# Mutating a minibinder against an ABM domain-containing protein

The target is an ABM domain-containing protein from Pseudoalteromonas.

Target sequence: MSTNYVEIATFKLANGVTEADFLEQNEHFMAYIKAQPGLLYRSVSKHADSGVYTDLVYWNTLDDAKRVQAAFEHEPVCQQFAALIDKDSLSLALTEVVAQTPCSE

Starting binder sequence: MLSPEEQAAFAAIMETLRDFLYDKGAVILRIRARRAASGSEEERAELDEQERRVREGILGFIAFTKRRLERRFGPQ

The predicted pose of the binder on its target:
């Protein structure tokens, strides 16, 4: 029985990047991440007043999460997505899920 | 004619592109240095593939930047 992990990223878009620009690249990144072994769930939400985005990614195992983190160093779609983020605003955490709403029937 | 706001937006889009190209150019230089120092044909082939992926990413981001400009400013 594996322990699930959640990646939590908060960030603002880089200067001059619109939400439309971001969502276009997010479509490509979504296609990539959907194909990764161990992906359970992903959502991106926005704080309307602050313009801060929250990207939540649930992984089956720690190794699944770490494999994708390493891919960010050289996967084109990951790099193109990351280029739209204000790096100085980025907060990134990978945390152990200790409780969650059951997904069972 | 671009307003001051539109001029700033254009500059920001170009800055994002410039920063991306600079970062990926540095990556390519590091890959080439590793390739030149490698005595392994297998490692050199892997490094060639890494460079190819980086170059593919560069072309994709250039195309994306053109779409951003067209979306924001259109024909002028």
């Amino acid at each position: 029985m594996s322990t699930n992990y959640v990646e939590i990223a908060t960030f603002k878009l880089a200067n001059g990047v619109t939400e439309a620009d971001f969502l276009e690249q997010n479509e490509h990144f979504m296609a990539y991440i959907k194909a990764q072994p161990g992906l359970l769930y992903r959502s991106v939400s926005k704080h309307a007043d602050s313009g801060v985005y929250t990207d939540l990614v649930y992984w089956n195992t720690l190794d699944d999460a770490k494999r994708v983190q390493a891919a960010f160093e050289h996967e084109p779609v990951c790099q193109q997505f990351a280029a739209l983020i204000d790096k100085d605003s980025l907060s990134l955490a990978l945390t152990e899920v200790v409780a969650q709403t059951p997904c069972s029937e | 004619m671009l307003s001051p706001e539109e001029q700033a937006a254009f500059a920001a889009i170009m800055e994002t592109l410039r920063d991306f190209l600079y970062d990926k150019g540095a990556v390519i230089l590091r890959i080439r240095a590793r390739r030149a120092a490698s005595g392994s044909e297998e490692e050199r082939a892997e490094l060639d593939e890494q460079e190819r992926r980086v170059r593919e990413g560069i072309l994709g981001f250039i195309a994306f930047t053109k779409r951003r400009l067209e979306r924001r400013f259109g024909p002028q």

Every structure and binding effect here is computed, not measured.

## Around the target's Gln79 to Leu84

The p.Phe61Asp variant shows greatly reduced predicted binding compared with the starting design, our first incumbent. Phe61, on binder helix 2, rests against the target's Gln80, Ala83 and Leu84, whereas the Asp variant cannot be placed reliably at all. A short, charged side chain is probably a poor cover for this largely nonpolar patch.

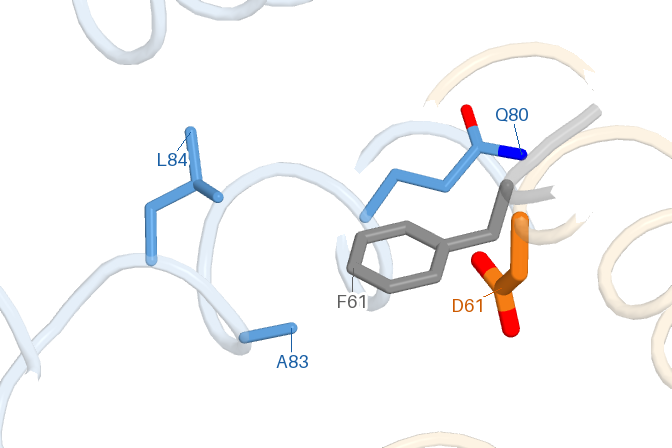
The p.Phe61Asp site beside target Gln80, Ala83 and Leu84, with the old side chain gray, the new one orange and target residues blue. The close-ups each come from a single predicted structure, whose polar contacts are dashed; a bond that most other predictions lack is treated as absent in the text.

Predicted affinity after p.Thr16Asn: improved. On binder helix 1, Thr16 only grazes the target's Asn15 and Ala83, but Asn16 hydrogen-bonds to the Ala83 backbone. Its amide seems to have the right reach for that partner. A salt bridge also appears between binder Asp23 and target Lys87. This variant becomes the incumbent.

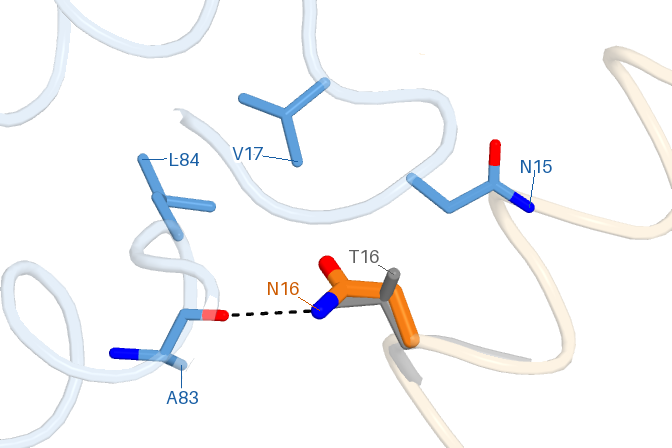
The p.Thr16Asn site with target Asn15, Val17, Ala83 and Leu84.

Checked in silico, p.Lys24Met looks like an upgrade and is carried forward. Both side chains lie against target Gln79 from helix 1. The binder's Asp23 loses its bridge to target Lys87, and its Arg72 loses a hydrogen bond to the target's Gly16 backbone, so the contacts don't explain the gain. Perhaps an uncharged chain is easier to tuck against Gln79.

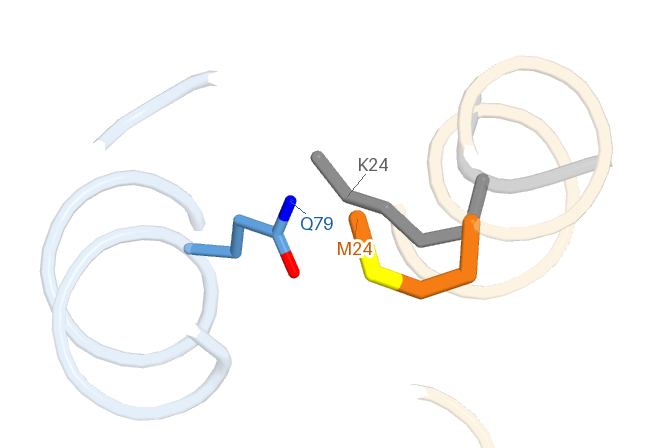
The p.Lys24Met site next to target Gln79.

## Along the target's His74 to Ala83

Carrying p.Arg53His, the binder is predicted to be about as strong as the incumbent, which stays. Arg53, on helix 2, forms a salt bridge with target Glu75 and leans on Pro76. Histidine keeps the Pro76 contact and hydrogen-bonds to Glu75 instead, suggesting that a polar partner suffices without a full positive charge.

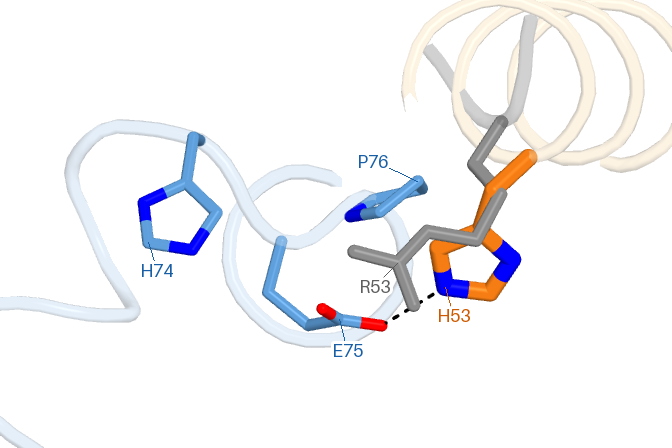
The p.Arg53His site with target His74, Glu75 and Pro76.

The p.Gly57Tyr variant shows sharply reduced binding in the model. Gly57, on helix 2, hydrogen-bonds to target Gln80 through the backbone. Tyrosine retains that bond and adds contact with target Pro76, Val77 and Gln80, while binder Phe20 loses target Gln79. The ring probably crowds a spot where the helices approach closely, so extra contact need not mean a better fit.

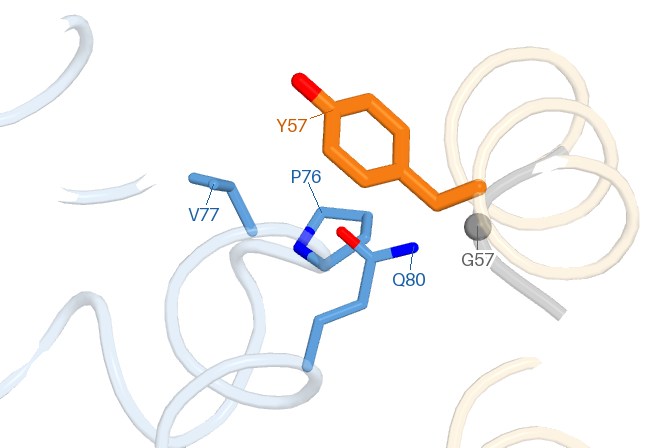
The p.Gly57Tyr site facing target Pro76, Val77 and Gln80.

Computed affinity after p.Glu6Gln + p.Phe20Tyr + p.Asp48Glu + p.Val54Ile: improved, and all four mutations enter the incumbent. Binder positions 6 and 48 have no lasting target contact before or after. On helix 1, Tyr20 keeps the old ring's contacts with target Gln80 and Ala83 but gives up Gln79. On helix 2, Ile54 skims target His74 and Pro76 as valine does, and also brushes Gln79. Tyr20 is the most involved in the interface, but no single mutation can be credited.

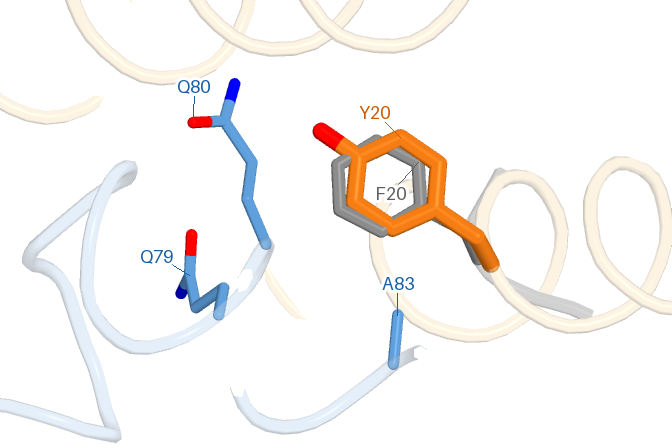
The p.Phe20Tyr site with target Gln79, Gln80 and Ala83.

Run in silico, the reversion p.Ile54Val looks like a wash, so Ile54 stays. Valine settles against target His74 in place of isoleucine's glancing contacts, and binder Arg30 gains a hydrogen bond to the target's Glu73 backbone. Isoleucine is therefore unlikely to account for the preceding gain.

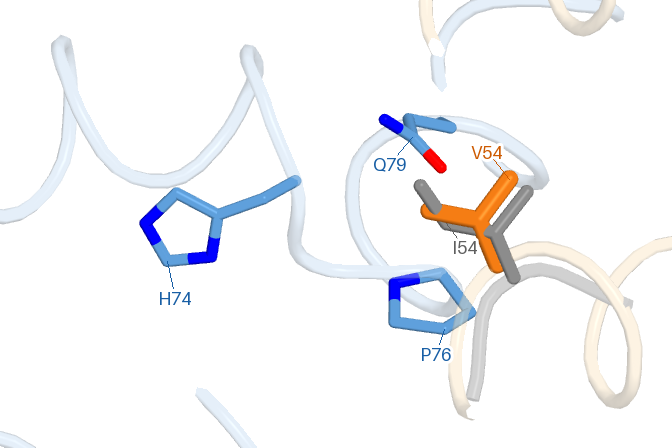
The p.Ile54Val site near target His74, Pro76 and Gln79.

## Helix 2 and the target's Asp21 and Glu24

With p.Arg71His, the binder is expected to bind much like the incumbent, which is retained. Arg71, near the end of helix 2, forms salt bridges with target Asp21 and Glu24, while histidine makes no persistent contact. Those bridges appear dispensable, possibly because binder Arg67 and Arg68 serve the same acids.

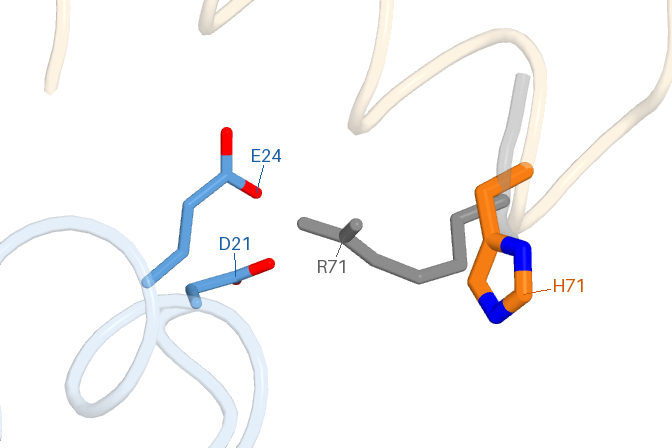
The p.Arg71His site opposite target Asp21 and Glu24.

The p.Arg67Pro variant shows much weaker predicted binding. The salt bridge from binder Arg67 to target Glu24 disappears, proline finds no steady partner, and binder Arg71 lets go of Glu24 too. Proline also lacks the backbone NH that a helix needs, so distortion of helix 2 may matter as much as the lost charge.

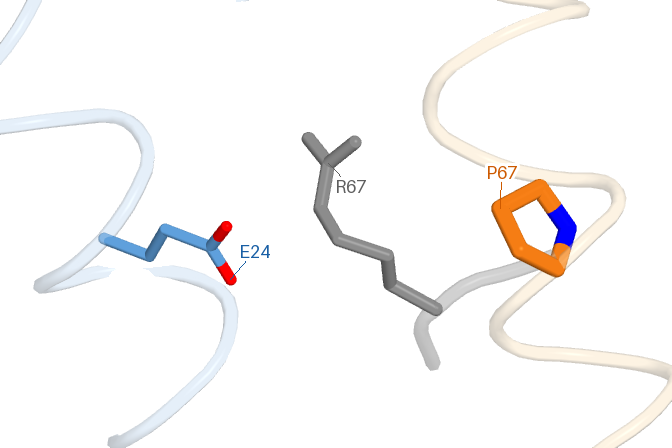
The p.Arg67Pro site next to target Glu24.

Modelled affinity after p.Arg53Lys + p.Phe61His + p.Phe64Tyr + p.Arg71Phe: greatly reduced. No dependable binding mode emerges. In the incumbent, these helix 2 positions span the target from Glu75 to Asp21, with binder Phe64 lying against target Asp21, Glu24 and Leu84. Making both phenylalanines more polar could spoil the packing around Leu84, though the four effects can't be separated.

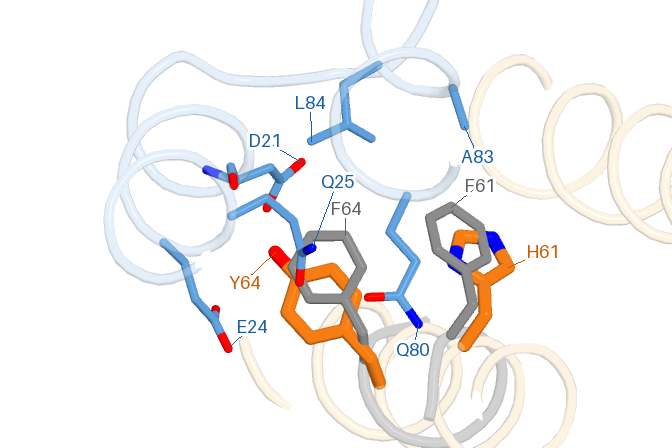
The p.Phe64Tyr and p.Phe61His sites, with the variant laid onto the earlier design's pose, near target Asp21, Glu24, Gln80, Ala83 and Leu84.

## The central patch and its borders

Evaluated in silico, p.Phe61Leu looks like a major downgrade. Leucine still touches target Gln80 and Ala83 but no longer reaches Leu84, and binder Tyr20 shifts from target Gln80 to Gln79. Taken with the aspartate result, this suggests that position 61 needs the size and flat face of phenylalanine as well as its hydrophobicity.

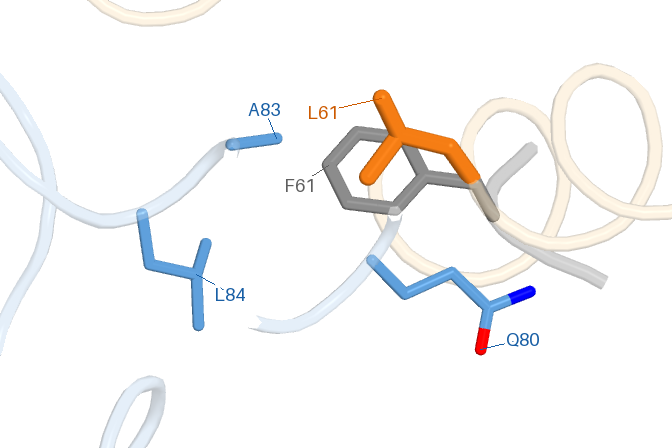
The p.Phe61Leu site against target Gln80, Ala83 and Leu84.

Carrying p.Ala12Arg + p.Asn16Gln + p.Met24Gln + p.Ile54Val, the binder is predicted to be far weaker than the incumbent. On helix 1, Arg12 extends alanine's contact with target Asn15 to Gly16. The longer Gln16 bonds to the backbone of target Asn15 instead of Ala83, and Gln24 hydrogen-bonds to target Gln79 where methionine simply nestles. Binder Val54 only brushes target Pro76.

Binder Arg67 and Arg71 gain packing against target Glu24 and Ala20 respectively, but binder Tyr20 loses target Ala83, and Phe61 loses Leu84. Since p.Ile54Val alone is neutral, the helix 1 mutations are the likelier cause, perhaps by shifting the binder off the central patch.

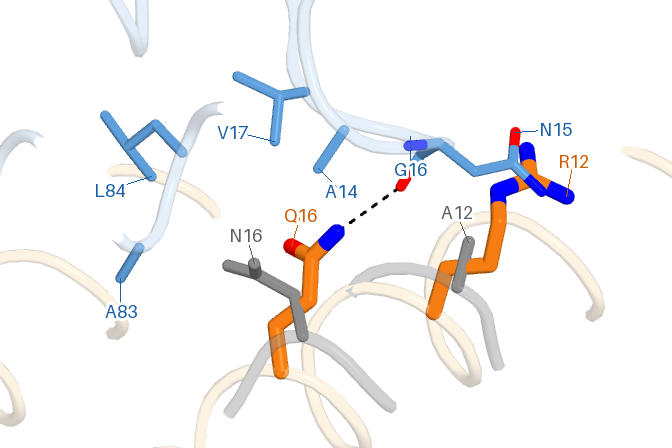
The p.Asn16Gln and p.Ala12Arg sites with target Asn15, Gly16, Ala83 and Leu84.

The p.Ile54Ser variant shows essentially unchanged predicted binding and is not adopted. Serine lightly touches target His74 and Pro76, dropping isoleucine's faint contact with Gln79. With isoleucine, valine and serine all comparable, this binder position seems to contribute little.

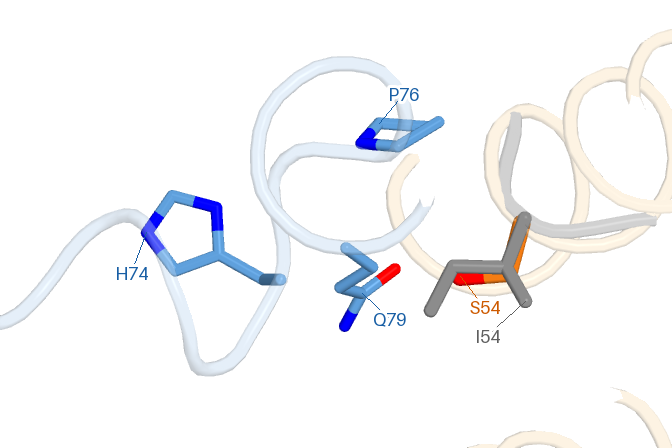
The p.Ile54Ser site near target His74, Pro76 and Gln79.

Expected affinity after p.Gly57Arg: far lower. Glycine lets the binder backbone sit against target Gln80, but with arginine the model finds no convincing placement. Both a flexible, charged chain and an aromatic ring fare badly here, which points to a lack of room.

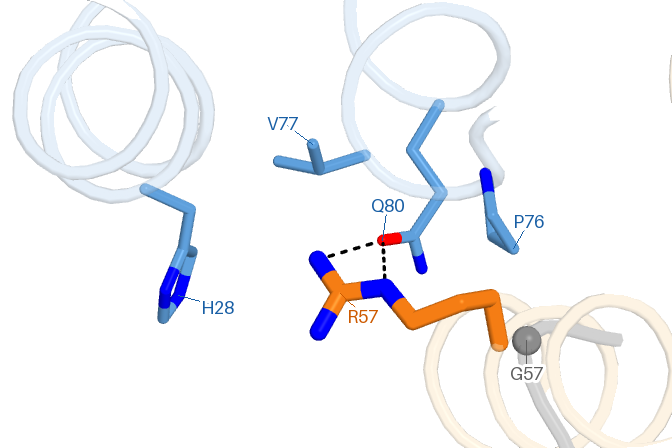
The p.Gly57Arg site with target His28, Pro76, Val77 and Gln80.

In silico, p.Tyr20Trp + p.Gln50Ala + p.Gly60Tyr + p.Arg72Phe looks like a steep downgrade. The complex is too uncertain to read contacts from. In the incumbent, binder Tyr20 covers target Gln80 and Ala83, Gln50 rests on target His74, and Gly60 and Arg72 just graze target Gln80 and Thr18 respectively. Larger side chains at both 20 and 60 may overcrowd Gln80, but none of these mutations is tested alone.

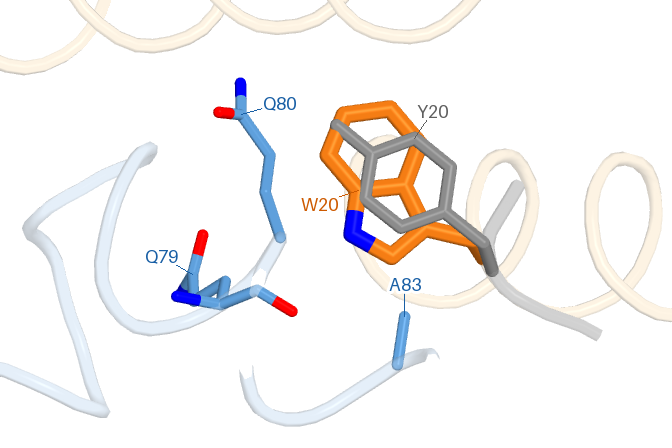
The p.Tyr20Trp site beside target Gln79, Gln80 and Ala83.

## The target's Gly16 loop and neighbouring helix

With p.Arg68Tyr, the binder is predicted to be much weaker than the incumbent. Arg68, on helix 2, hydrogen-bonds to the target's Gly16 backbone and lies along Asp21, forming a salt bridge with it. The tyrosine variant has no trustworthy docked structure. A neutral ring probably cannot satisfy both the loop backbone and the acid as a guanidinium group can.

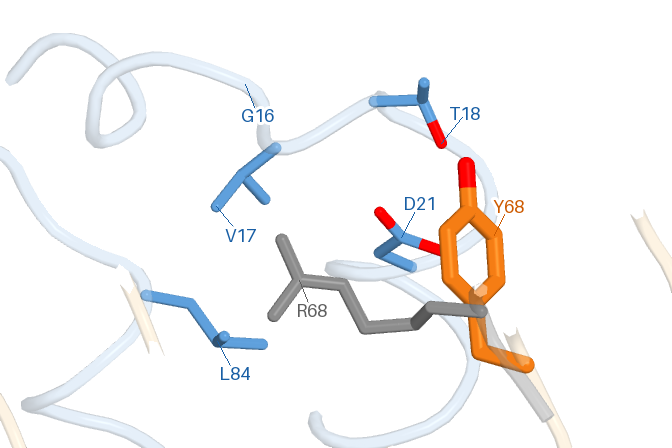
The p.Arg68Tyr site with target Gly16, Val17, Thr18 and Asp21.

The p.Val27Leu + p.Phe64Asn + p.Arg67Tyr + p.Arg68Tyr variant shows greatly reduced computed binding, again without a reliable placement. Binder Val27 only skims target Glu73 and Gln79 in the incumbent, whereas the other mutations remove the ring beside target Leu84 and the charges facing Glu24 and Asp21. Because p.Arg68Tyr is so damaging alone, we learn little about its companions.

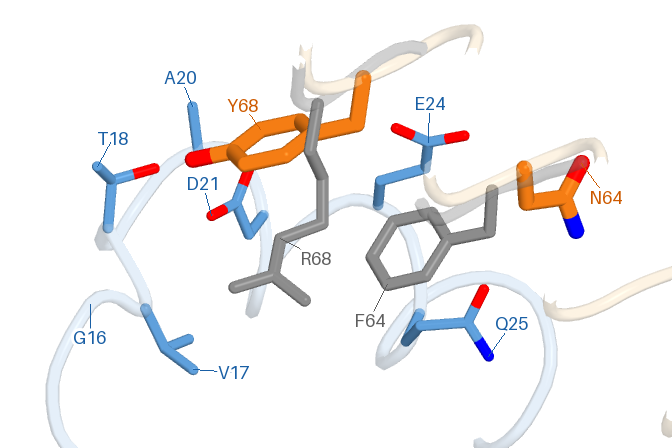
The p.Arg68Tyr and p.Phe64Asn sites, with the variant laid onto the earlier design's pose, near target Gly16, Asp21, Glu24 and Gln25.

## Helix 1 and the target's Gln80 to Lys87

Predicted affinity after p.Asp23Arg: reduced. In the current incumbent, binder Asp23 again forms a salt bridge with target Lys87. Arginine touches that lysine but puts like charges close together, so the loss likely reflects attraction turning into repulsion.

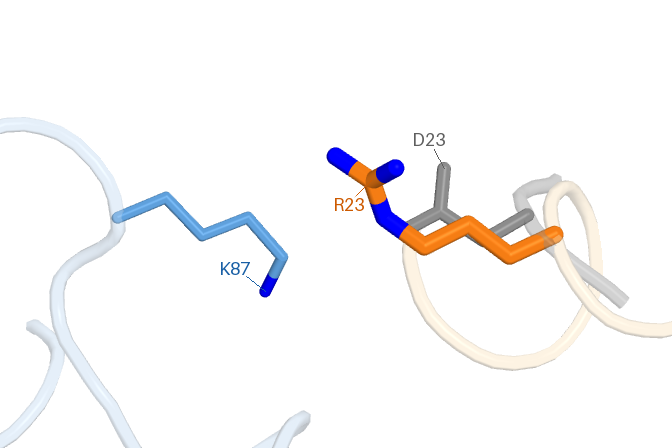
The p.Asp23Arg site facing target Lys87.

Checked in silico, p.Tyr20Asp looks like a large downgrade. Tyrosine covers target Gln80 and Ala83, while aspartate scarcely reaches Ala83. Binder Asn16 switches from the target's Ala83 backbone to that of Asn15, Met24 loses target Gln79, and Phe61 loses target Leu84. New contacts from binder Ile13 to target Gly16 and binder Ile54 to target His74 don't compensate. The ring apparently helps seat its neighbours too.

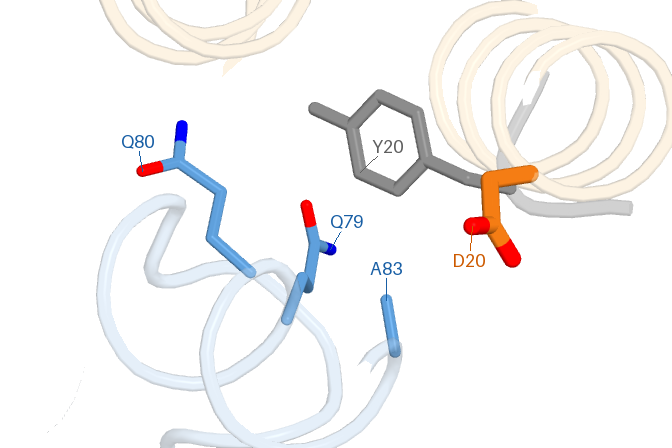
The p.Tyr20Asp site with target Gln79, Gln80 and Ala83.

## The whole interface

The best design carries p.Glu6Gln + p.Thr16Asn + p.Phe20Tyr + p.Lys24Met + p.Asp48Glu + p.Val54Ile. It is predicted to bind far better than the starting design, with a confidently modelled interface.

Final binder sequence: MLSPEQQAAFAAIMENLRDYLYDMGAVILRIRARRAASGSEEERAELEEQERRIREGILGFIAFTKRRLERRFGPQ

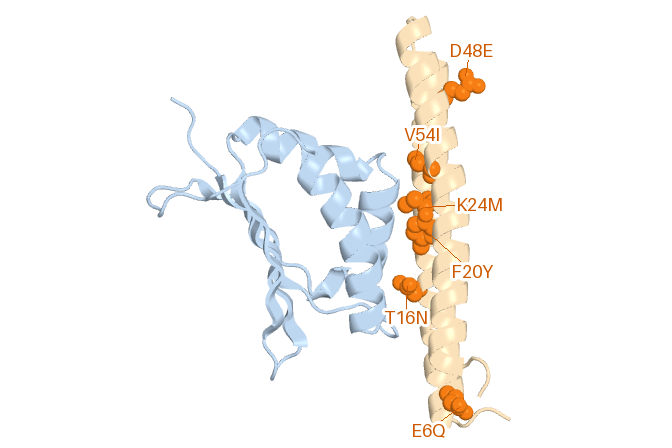
The final complex, with the target pale blue, the binder pale orange and side chains that differ from the start shown as orange spheres.

The predictions favor aromatic cover for the target's Gln80, Ala83 and Leu84: phenylalanine at binder position 61, and tyrosine or phenylalanine at 20. Binder Phe64 extends this surface, although it is never mutated alone. Glycine at 57 appears to leave room for the target's helix.

Around that centre, they favor binder Asn16 for the target's Ala83 backbone, Met24 beside target Gln79, Asp23 opposite target Lys87, and Arg68 for target Gly16 and Asp21. Binder Arg67 pairs with target Glu24, but proline is a poor test of whether that charge is needed. Binder positions 53, 54 and 71 tolerate the single substitutions tried.

The changes to avoid, going by these models, are bulk at binder position 57, a smaller or acidic residue at 61, aspartate at 20, positive charge at 23, proline within helix 2, and trading Arg68 for a neutral ring.